Q: How does a binder cover an oily patch bordered by charges? This site, on a bacterial PIN domain-containing protein, has hydrophobic helical side chains with glutamates on one flank and basic residues on another.

The target: MKVVVDTNVLVSAILKGRVPRAVIQFIVAHPDWEWIVSQEIVREYKEVLSRRKFKLTDEVISEWFEIIDTFITLIDVNVEIDFPRDRKDAKFLACAVAAEADFLITGDSDFNQAQTLLNTTIISVSLFNSLVCQEGK

The starting minibinder: DSEDRKRYKRQRKRIKKLLKRMRAKGASPKIIYLLAKAFFLIIIMLQNGEYPEEDFDELEEILDEAVEEFDEDDDDEDEDDEDEDDEDEDEDED

Computed backbone of the complex, before any changes:
Amino acid sequence: MKVVVDTNVLVSAILKGRVPRAVIQFIVAHPDWEWIVSQEIVREYKEVLSRRKFKLTDEVISEWFEIIDTFITLIDVNVEIDFPRDRKDAKFLACAVAAEADFLITGDSDFNQAQTLLNTTIISVSLFNSLVCQEGK
Amino acid sequence: DSEDRKRYKRQRKRIKKLLKRMRAKGASPKIIYLLAKAFFLIIIMLQNGEYPEEDFDELEEILDEAVEEFDEDDDDEDEDDEDEDDEDEDEDED
């Protein structure tokens, strides 16, 4: 199973969002679930986590960087997707298409229901937790 | 607090040692699961600045199980017995 994770989900997991944290923990702890990223995505992850407004110490940031570097699967993205309505998500959609990802996990405020684009299910973090993480309880 | 911080650093050192072993030799899905849980637990302690005894107890249990799983895979458990990590205290005070 292959998943792409929106930066907002990762940030929420780090800032004590209980559900996003449970989802990230599930993904890294289950090797059959691959956390797929592109270079552009991992660069965004690290840049966003370093922002002063999140008040993370350098030590905490370093530990999260190590989790990311340890558990991600980095891919090359050779497809280009023009998504005029939401160009901020273009890099995640391009990564999901290139990897043939099963899921793109997004923040709850972005969706009321799961949607499918090509063969990728675009799903909220709360719904992913309910259907995937909690089902394994 | 200073004592909690020392205990945190000791457990973090155990985790990093096991991650290094995982990267060098690979690891079973169960070992990856245990190390991921341990790593999340210590990050949350560090980030909150809180070090509950029950979290240290859980962390030790997770890491002991991970070591047992590694030893079963490697068939060699005395990879230095993890060097105890306290030899500097044996010689204190020169």
């Amino acid at each position: 199973m292959k998943v792409v994770v929106d930066t907002n989900v990762l940030v929420s997991a780090i800032l004590k969002g209980r559900v996003p944290r449970a989802v990230i923990q599930f993904i890294v702890a289950h090797p059959d679930w691959e956390w797929i990223v592109s270079q552009e995505i991992v660069r965004e992850y690290k840049e966003v986590l370093s922002r002063r407004k999140f008040k993370l110490t350098d030590e905490v940031i370093s530990e999260w960087f190590e989790i990311i570097d340890t558990f991600i699967t980095l891919i090359d993205v050779n497809v280009e997707i023009d998504f005029p309505r939401d160009r901020k998500d273009a890099k995640f959609l391009a990564c999901a298409v290139a990897a043939e990802a099963d899921f793109l996990i997004t923040g709850d405020s972005d969706f009321n229901q799961a949607q499918t684009l090509l063969n990728t299910t675009i799903i909220s973090v709360s719904l992913f937790n309910s259907l995937v993480c909690q089902e394994g309880k | 607090d200073s004592e909690d911080r020392k205990r945190y650093k000791r457990q973090r050192k155990r985790i990093k040692k096991l991650l290094k072993r995982m990267r060098a030799k690979g690891a079973s899905p169960k070992i990856i699961y245990l190390l991921a849980k341990a790593f999340f637990l210590i990050i949350i302690m560090l980030q909150n600045g809180e070090y509950p005894e029950e979290d240290f107890d859980e962390l030790e249990e997770i890491l002991d199980e991970a070591v047992e799983e590694f030893d079963e895979d490697d068939d060699d458990e005395d990879e230095d017995d993890e060097d105890e990590d306290d030899e500097d205290e044996d010689e204190d005070e020169d």

A: Every structure and outcome here is predicted, with no measurement behind it. The binder's second helix lays Ala36, Phe39, Phe40 and Ile43 across the target's Val28, Trp64, Ile67 and Phe71, while its first helix offers positive charges to the glutamates. Each round is compared with the template, the best design so far.

Q: Does R5Y+I32D+K37G hold on as well as the starting design?

A: No, it is predicted to hold less well. Tyr5 trades a salt bridge to the target's Glu59 for a hydrogen bond, and Asp32 gives up the packing on target Pro31. Gly37 removes little contact but may loosen the helix.

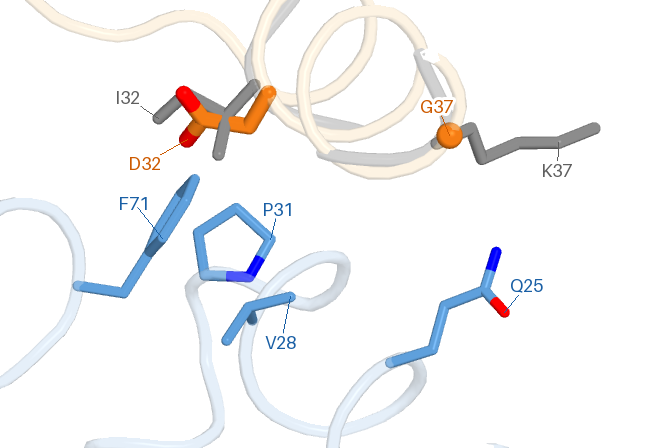
I32D and K37G near target Gln25 and Pro31, with old side chains gray, new ones orange and target residues blue. In every panel, a dashed line is a polar contact in that particular model; the text follows the consensus of the predictions, so the two can differ.

Q: Evaluate K16R+I43R+I44E: better, worse or equivalent?

A: Far worse in prediction, with no reliable pose. Ile43 lay against the target's Trp64 and Ile67, where arginine's charge is probably costly to bury. The binder's Lys16 paired with target Glu66, and Ile44 touched target Arg21.

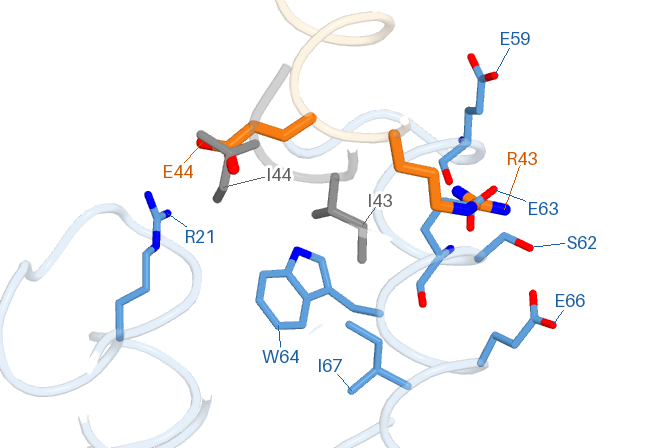
I43R and I44E, overlaid on the template's pose, near target Arg21, Trp64 and Ile67.

Q: Does F40D+I43Q+Q47K hurt binding?

A: Yes, severely in the model, which cannot place the binder confidently. Phe40 and Ile43 covered the target's Trp64 and Ile67, which polar replacements probably suit poorly. Gln47's hydrogen bonds to target Trp64 and the Ile14 backbone are also at stake.

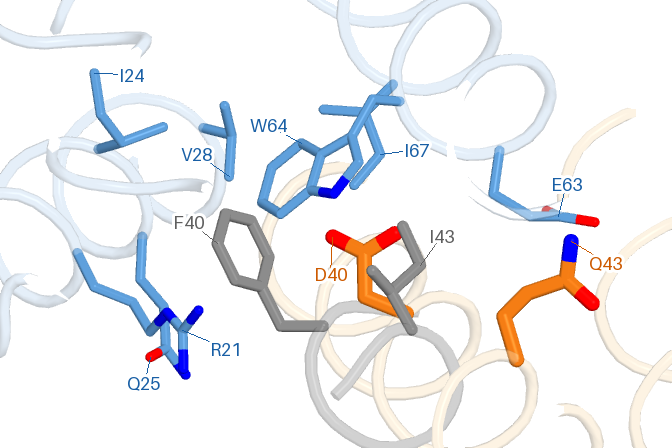
F40D and I43Q, overlaid on the template's pose, near target Val28, Trp64 and Ile67.

Q: Does P29V+Q47L+N48Q keep its hold?

A: No, its predicted hold is far weaker and its placement uncertain. Leucine cannot make Gln47's side-chain hydrogen bonds, and valine replaces the proline resting on target Pro31. Asn48 only grazed the target.

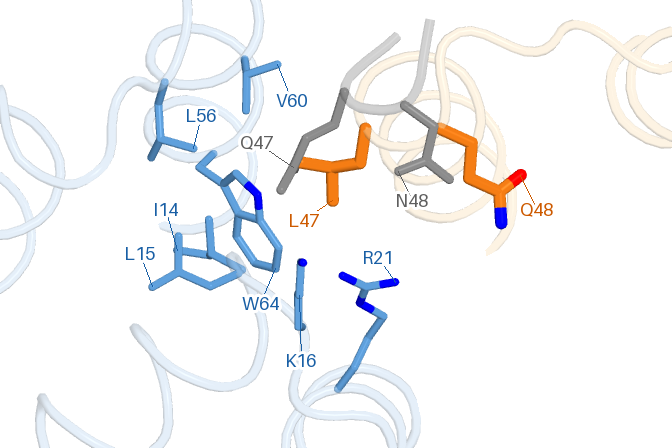
Q47L and N48Q near target Ile14, Lys16 and Trp64.

Q: How does P29L+I43Y+L46F compare?

A: It is modelled as far worse, without a dependable pose. Rings may be too bulky where Ile43 met target Trp64 and Leu46 met target Val60, though the binder also loses Pro29.

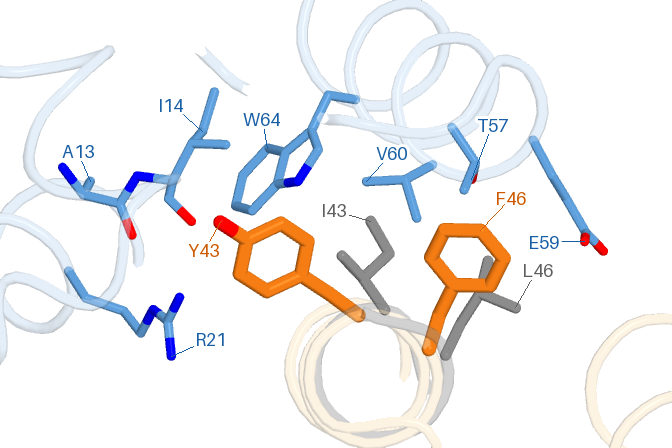
I43Y and L46F, overlaid on the template's pose, near target Val60 and Trp64.

Q: Is R12H+A36V+Q47Y harmful?

A: Yes, predicted binding suffers greatly, and no convincing complex emerges. Histidine is a poor stand-in for Arg12's salt bridge to target Glu63. Valine may crowd target Val28 and Phe71, where Ala36 sat, and tyrosine may not fit Gln47's niche.

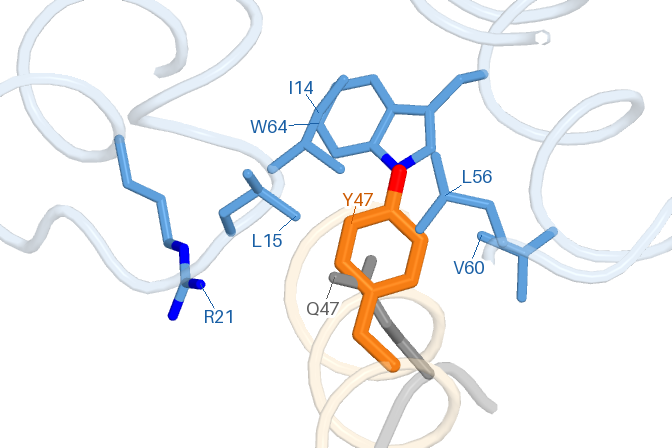
Q47Y near target Ile14, Val60 and Trp64.

Q: Does Y8F+I43L+Q47E hold on as well?

A: Yes, and far better in prediction, so it becomes the template. Glu47 exchanges glutamine's hydrogen bonds for a salt bridge to target Arg21 and packs against target Lys16 and Val60. Leu43 stays on target Glu63 and Trp64, while Phe8 makes no lasting contact. Phe39 gains the target's Thr70 and Phe71, though Arg5 loses its salt bridge. The new charge pair is a plausible cause, but no variant isolates it.

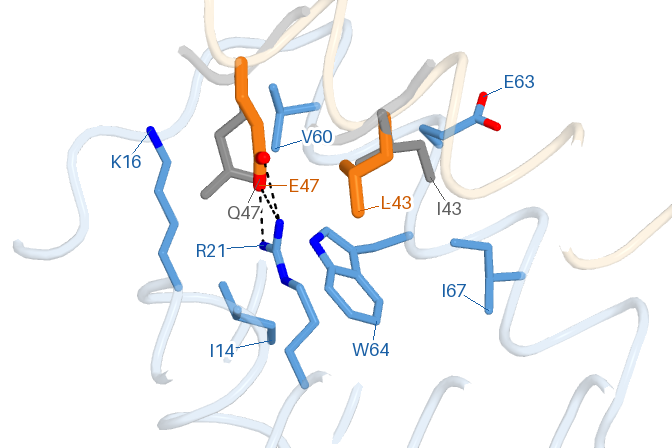
Q47E and I43L near target Lys16, Arg21 and Trp64.

Q: Is K16L+M22L+A66I better, worse or equivalent?

A: Worse, as computed. In the template, only Met22 of these even brushes the target, at Thr70, and no replacement makes steady contact. The contacts do not explain the decline.

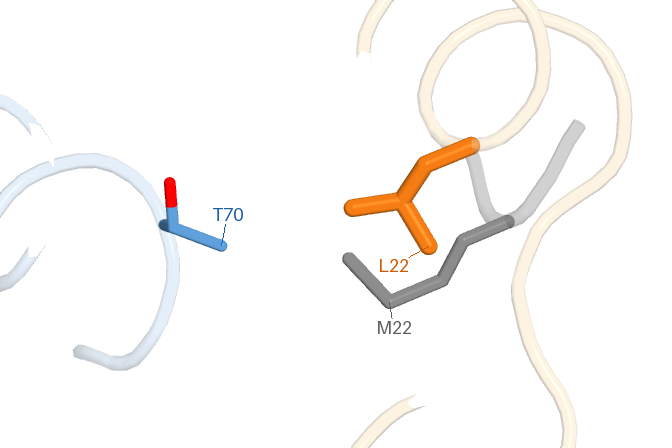
M22L near target Thr70.

Q: Does R12Y+L35M+F39H hurt?

A: Yes, it lowers predicted binding. Tyr12 loses the salt bridge to target Glu63. His39 hydrogen-bonds to that glutamate but leaves target Glu66 and Thr70. Gains, including Met35 packing on target Phe71, apparently fall short.

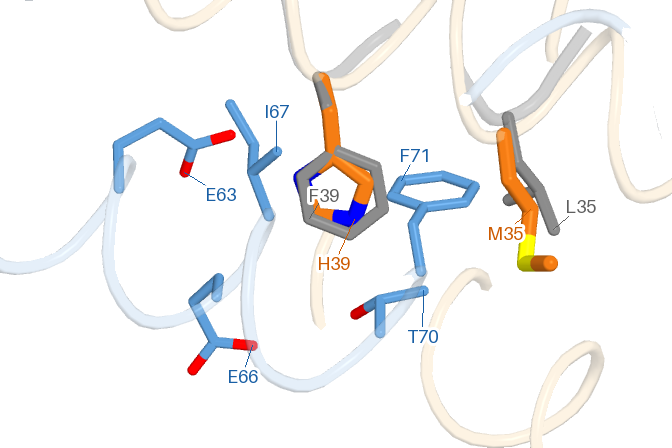
F39H and L35M near target Glu63, Ile67 and Phe71.

Q: Does L35Y+F39Y+E47N retain the template's grip?

A: No, the modelled grip weakens and the pose shifts. Asn47 has no charge for target Arg21 and bonds to the target's Thr57 backbone instead. Tyr39 hydrogen-bonds to target Glu63 but leaves Phe71, and Tyr35 finds no steady partner. The binder also slips off target Pro31.

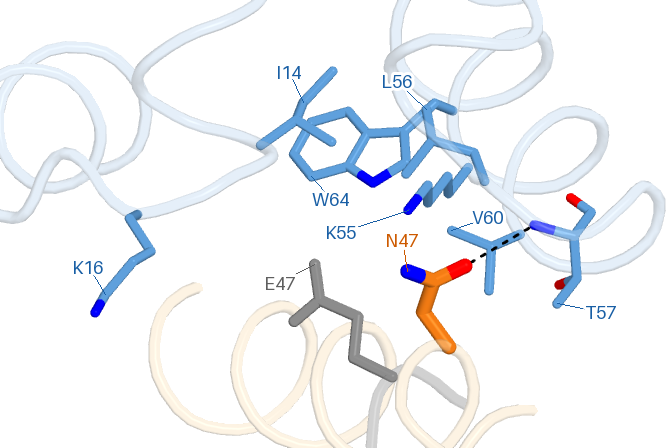
E47N near target Leu56, Thr57 and Val60.

Q: How do you rate R23Y+L43T+L46S?

A: Far worse by prediction, with no trustworthy pose. The leucines covered the target's Glu59, Glu63 and Trp64, and small polar replacements probably leave that surface poorly packed. Arg23 had no regular contact.

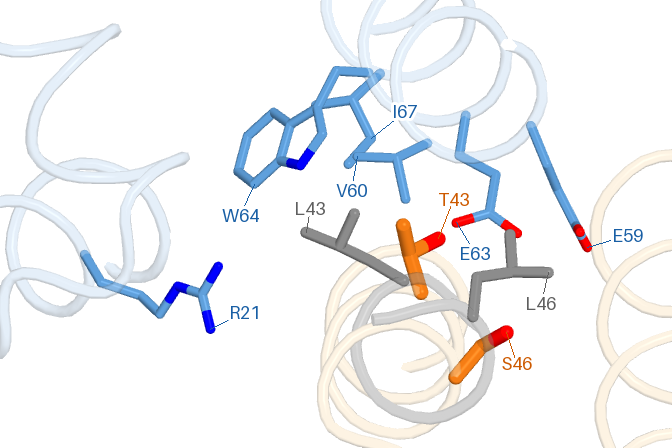
L43T and L46S near target Glu59, Glu63 and Trp64.

Q: Does L19Y+F40W+E47F set binding back?

A: Yes, heavily in the prediction, and the pose is unresolved. Tryptophan may overfill Phe40's place between target Val28 and Trp64, and Phe47 cannot form a salt bridge with target Arg21. Leu19 was marginal.

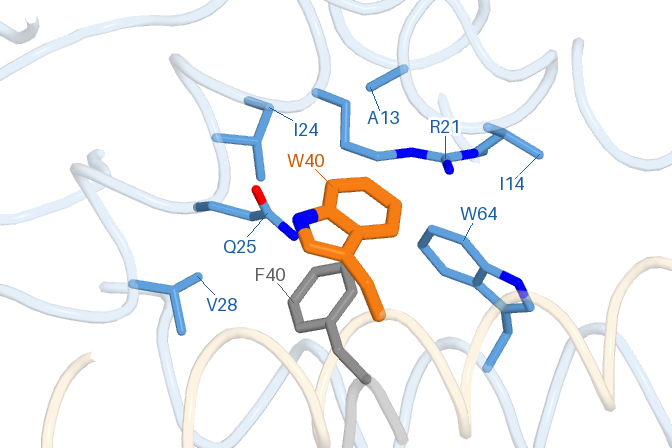
F40W near target Ile24, Val28 and Trp64.

Q: Does K37Q+I42V+D74G hold on as well?

A: Yes, it is predicted to hold better and becomes the template. Gln37 grazes target Gln25 and Ala29, Val42 keeps isoleucine's contact with target Glu63, and Gly74 lies off the interface. Phe40 gains target Arg21. These modest shifts leave the cause unclear.

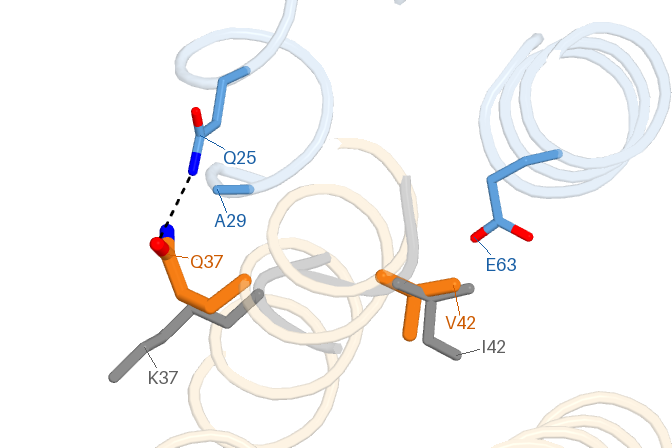
I42V and K37Q near target Gln25, Ala29 and Glu63.

Q: Evaluate D1G+I15M+D81A.

A: A worse binder, as modelled. None of the original residues has steady target contact, and Met15 only skims target Glu63. The binder's Lys16 and Arg23 gain salt bridges, but Ala36 leaves target Phe71 and Phe39 leaves target Thr70, which may matter more.

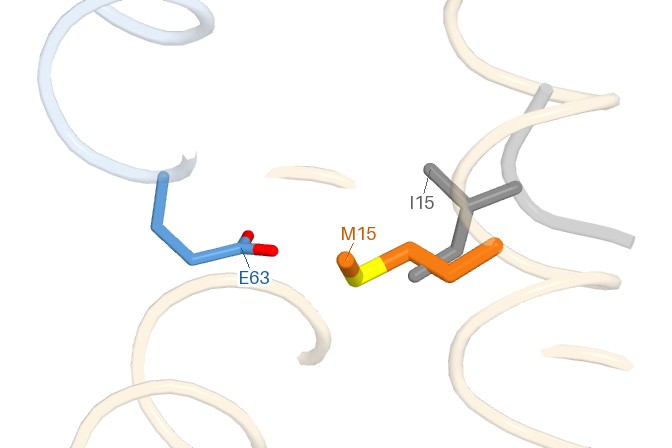
I15M near target Glu63.

Q: Does I15M+K16L+S28T hurt?

A: Yes, binding is expected to weaken. Leu16 newly packs on target Glu66, and Thr28 stays clear. Ala36 and Phe39 lose the same contacts as in the previous round, so the shared Met15 may be disturbing the fit.

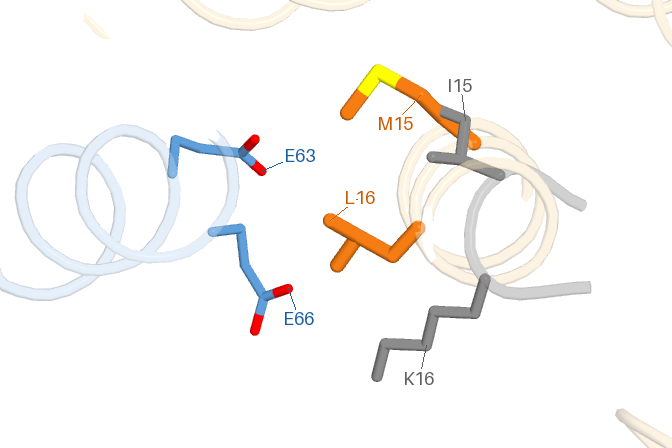
K16L and I15M near target Glu63 and Glu66.

Q: Does Y33F+F39N+V42A keep hold?

A: No, its predicted hold is far poorer. Where Phe39 spanned the target's Glu66, Ile67, Thr70 and Phe71, Asn39 reaches only Ile67. Phe33 loses target His30, and Ala42 scarcely meets target Glu63. Lost packing is the likely cost.

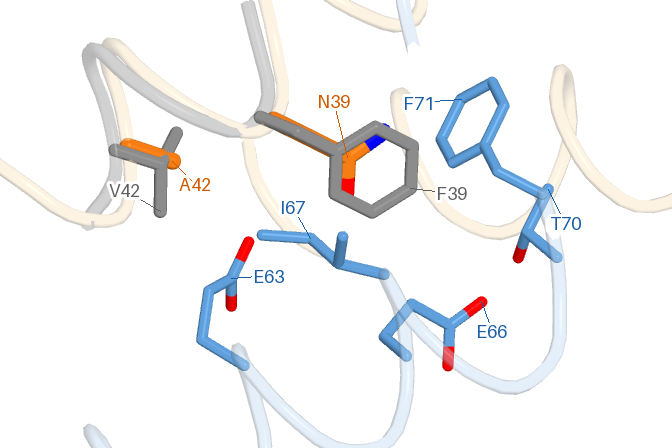
F39N and V42A near target Glu63, Ile67 and Phe71.

Q: Where does Q37L+V42T+L46M fall?

A: Far below the template in prediction. Leu37 remains peripheral, Thr42 hydrogen-bonds to target Glu63, Met46 adds target Val60, and Phe39 loses target Thr70. The contacts hardly account for so large a drop.

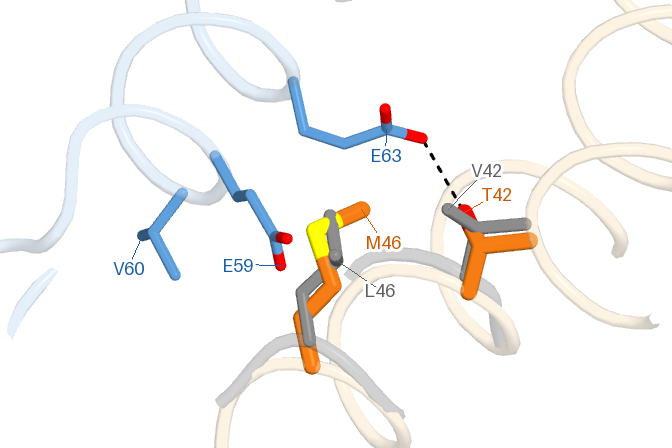
L46M and V42T near target Glu59, Val60 and Glu63.

Q: Does L19G+E47D+E68A hurt?

A: No, predicted binding is essentially unchanged, and the template stays. Asp47 loses target Val60 but keeps the salt bridge to Arg21, suggesting that charge matters more than length here. Gly19 and Ala68 have little or no contact, while Met22 gains target Thr70 and Phe71.

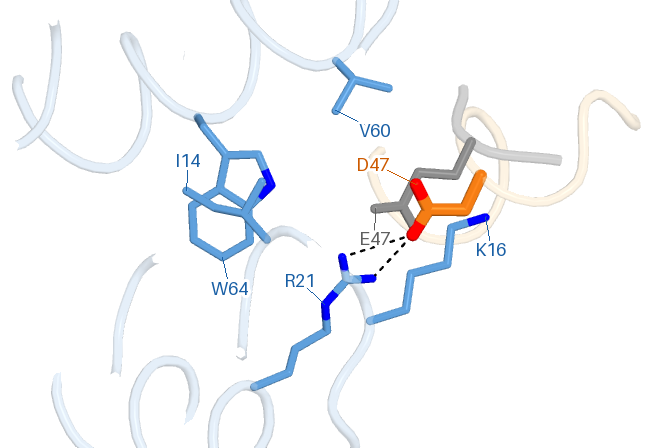
E47D near target Lys16, Arg21 and Val60.

Q: Does M22Q+F40L+E47A hold on as well?

A: No, it is modelled to hold less well, in a different pose. Ala47 loses the salt bridge and meets target Phe54. Leu40 keeps target Trp64 but leaves Val28 and Ile67, and Gln22 drifts out of contact.

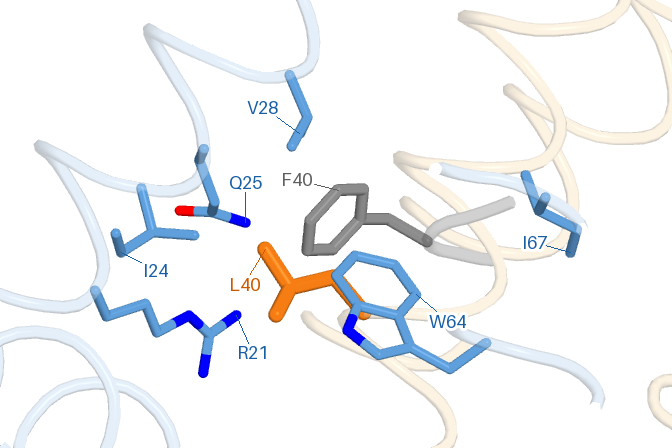
F40L near target Val28, Trp64 and Ile67.

Q: Which design comes out best?

A: The one carrying Y8F+I43L+Q47E and K37Q+I42V+D74G, predicted to bind far better than the start, with a confidently modelled interface.

Its sequence: DSEDRKRFKRQRKRIKKLLKRMRAKGASPKIIYLLAQAFFLVLIMLENGEYPEEDFDELEEILDEAVEEFDEDGDDEDEDDEDEDDEDEDEDED

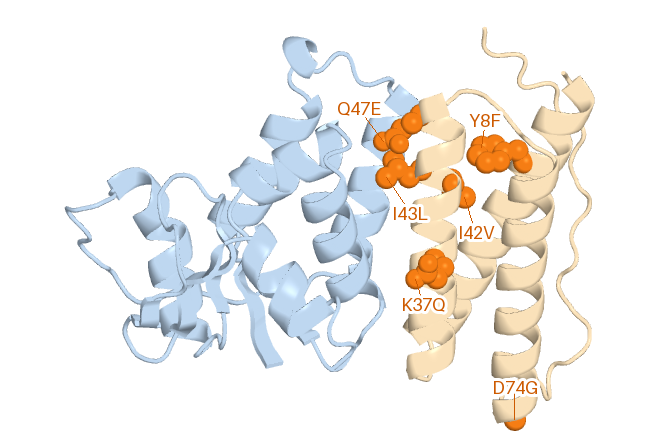
The final complex, with the target pale blue, the binder pale orange and side chains changed from the start as orange spheres.

Q: What does this target want from a binder?

A: The predictions favor a hydrophobic helical face with complementary charges at its edges. On the binder, that means phenylalanines at 39 and 40 over the target's hydrophobic patch, a small Ala36, and aliphatic side chains at 42, 43 and 46. Pro29, Ile32 and Tyr33 cover the end around target Pro31. An acid at binder position 47 pairs with target Arg21, and the binder's Arg12 with target Glu63.

They disfavor polar or charged replacements at binder positions 39, 40 and 43, bulkier rings at 40, 43 and 46, and losing either charge pair. Since substitutions always come in groups, these preferences are inferences.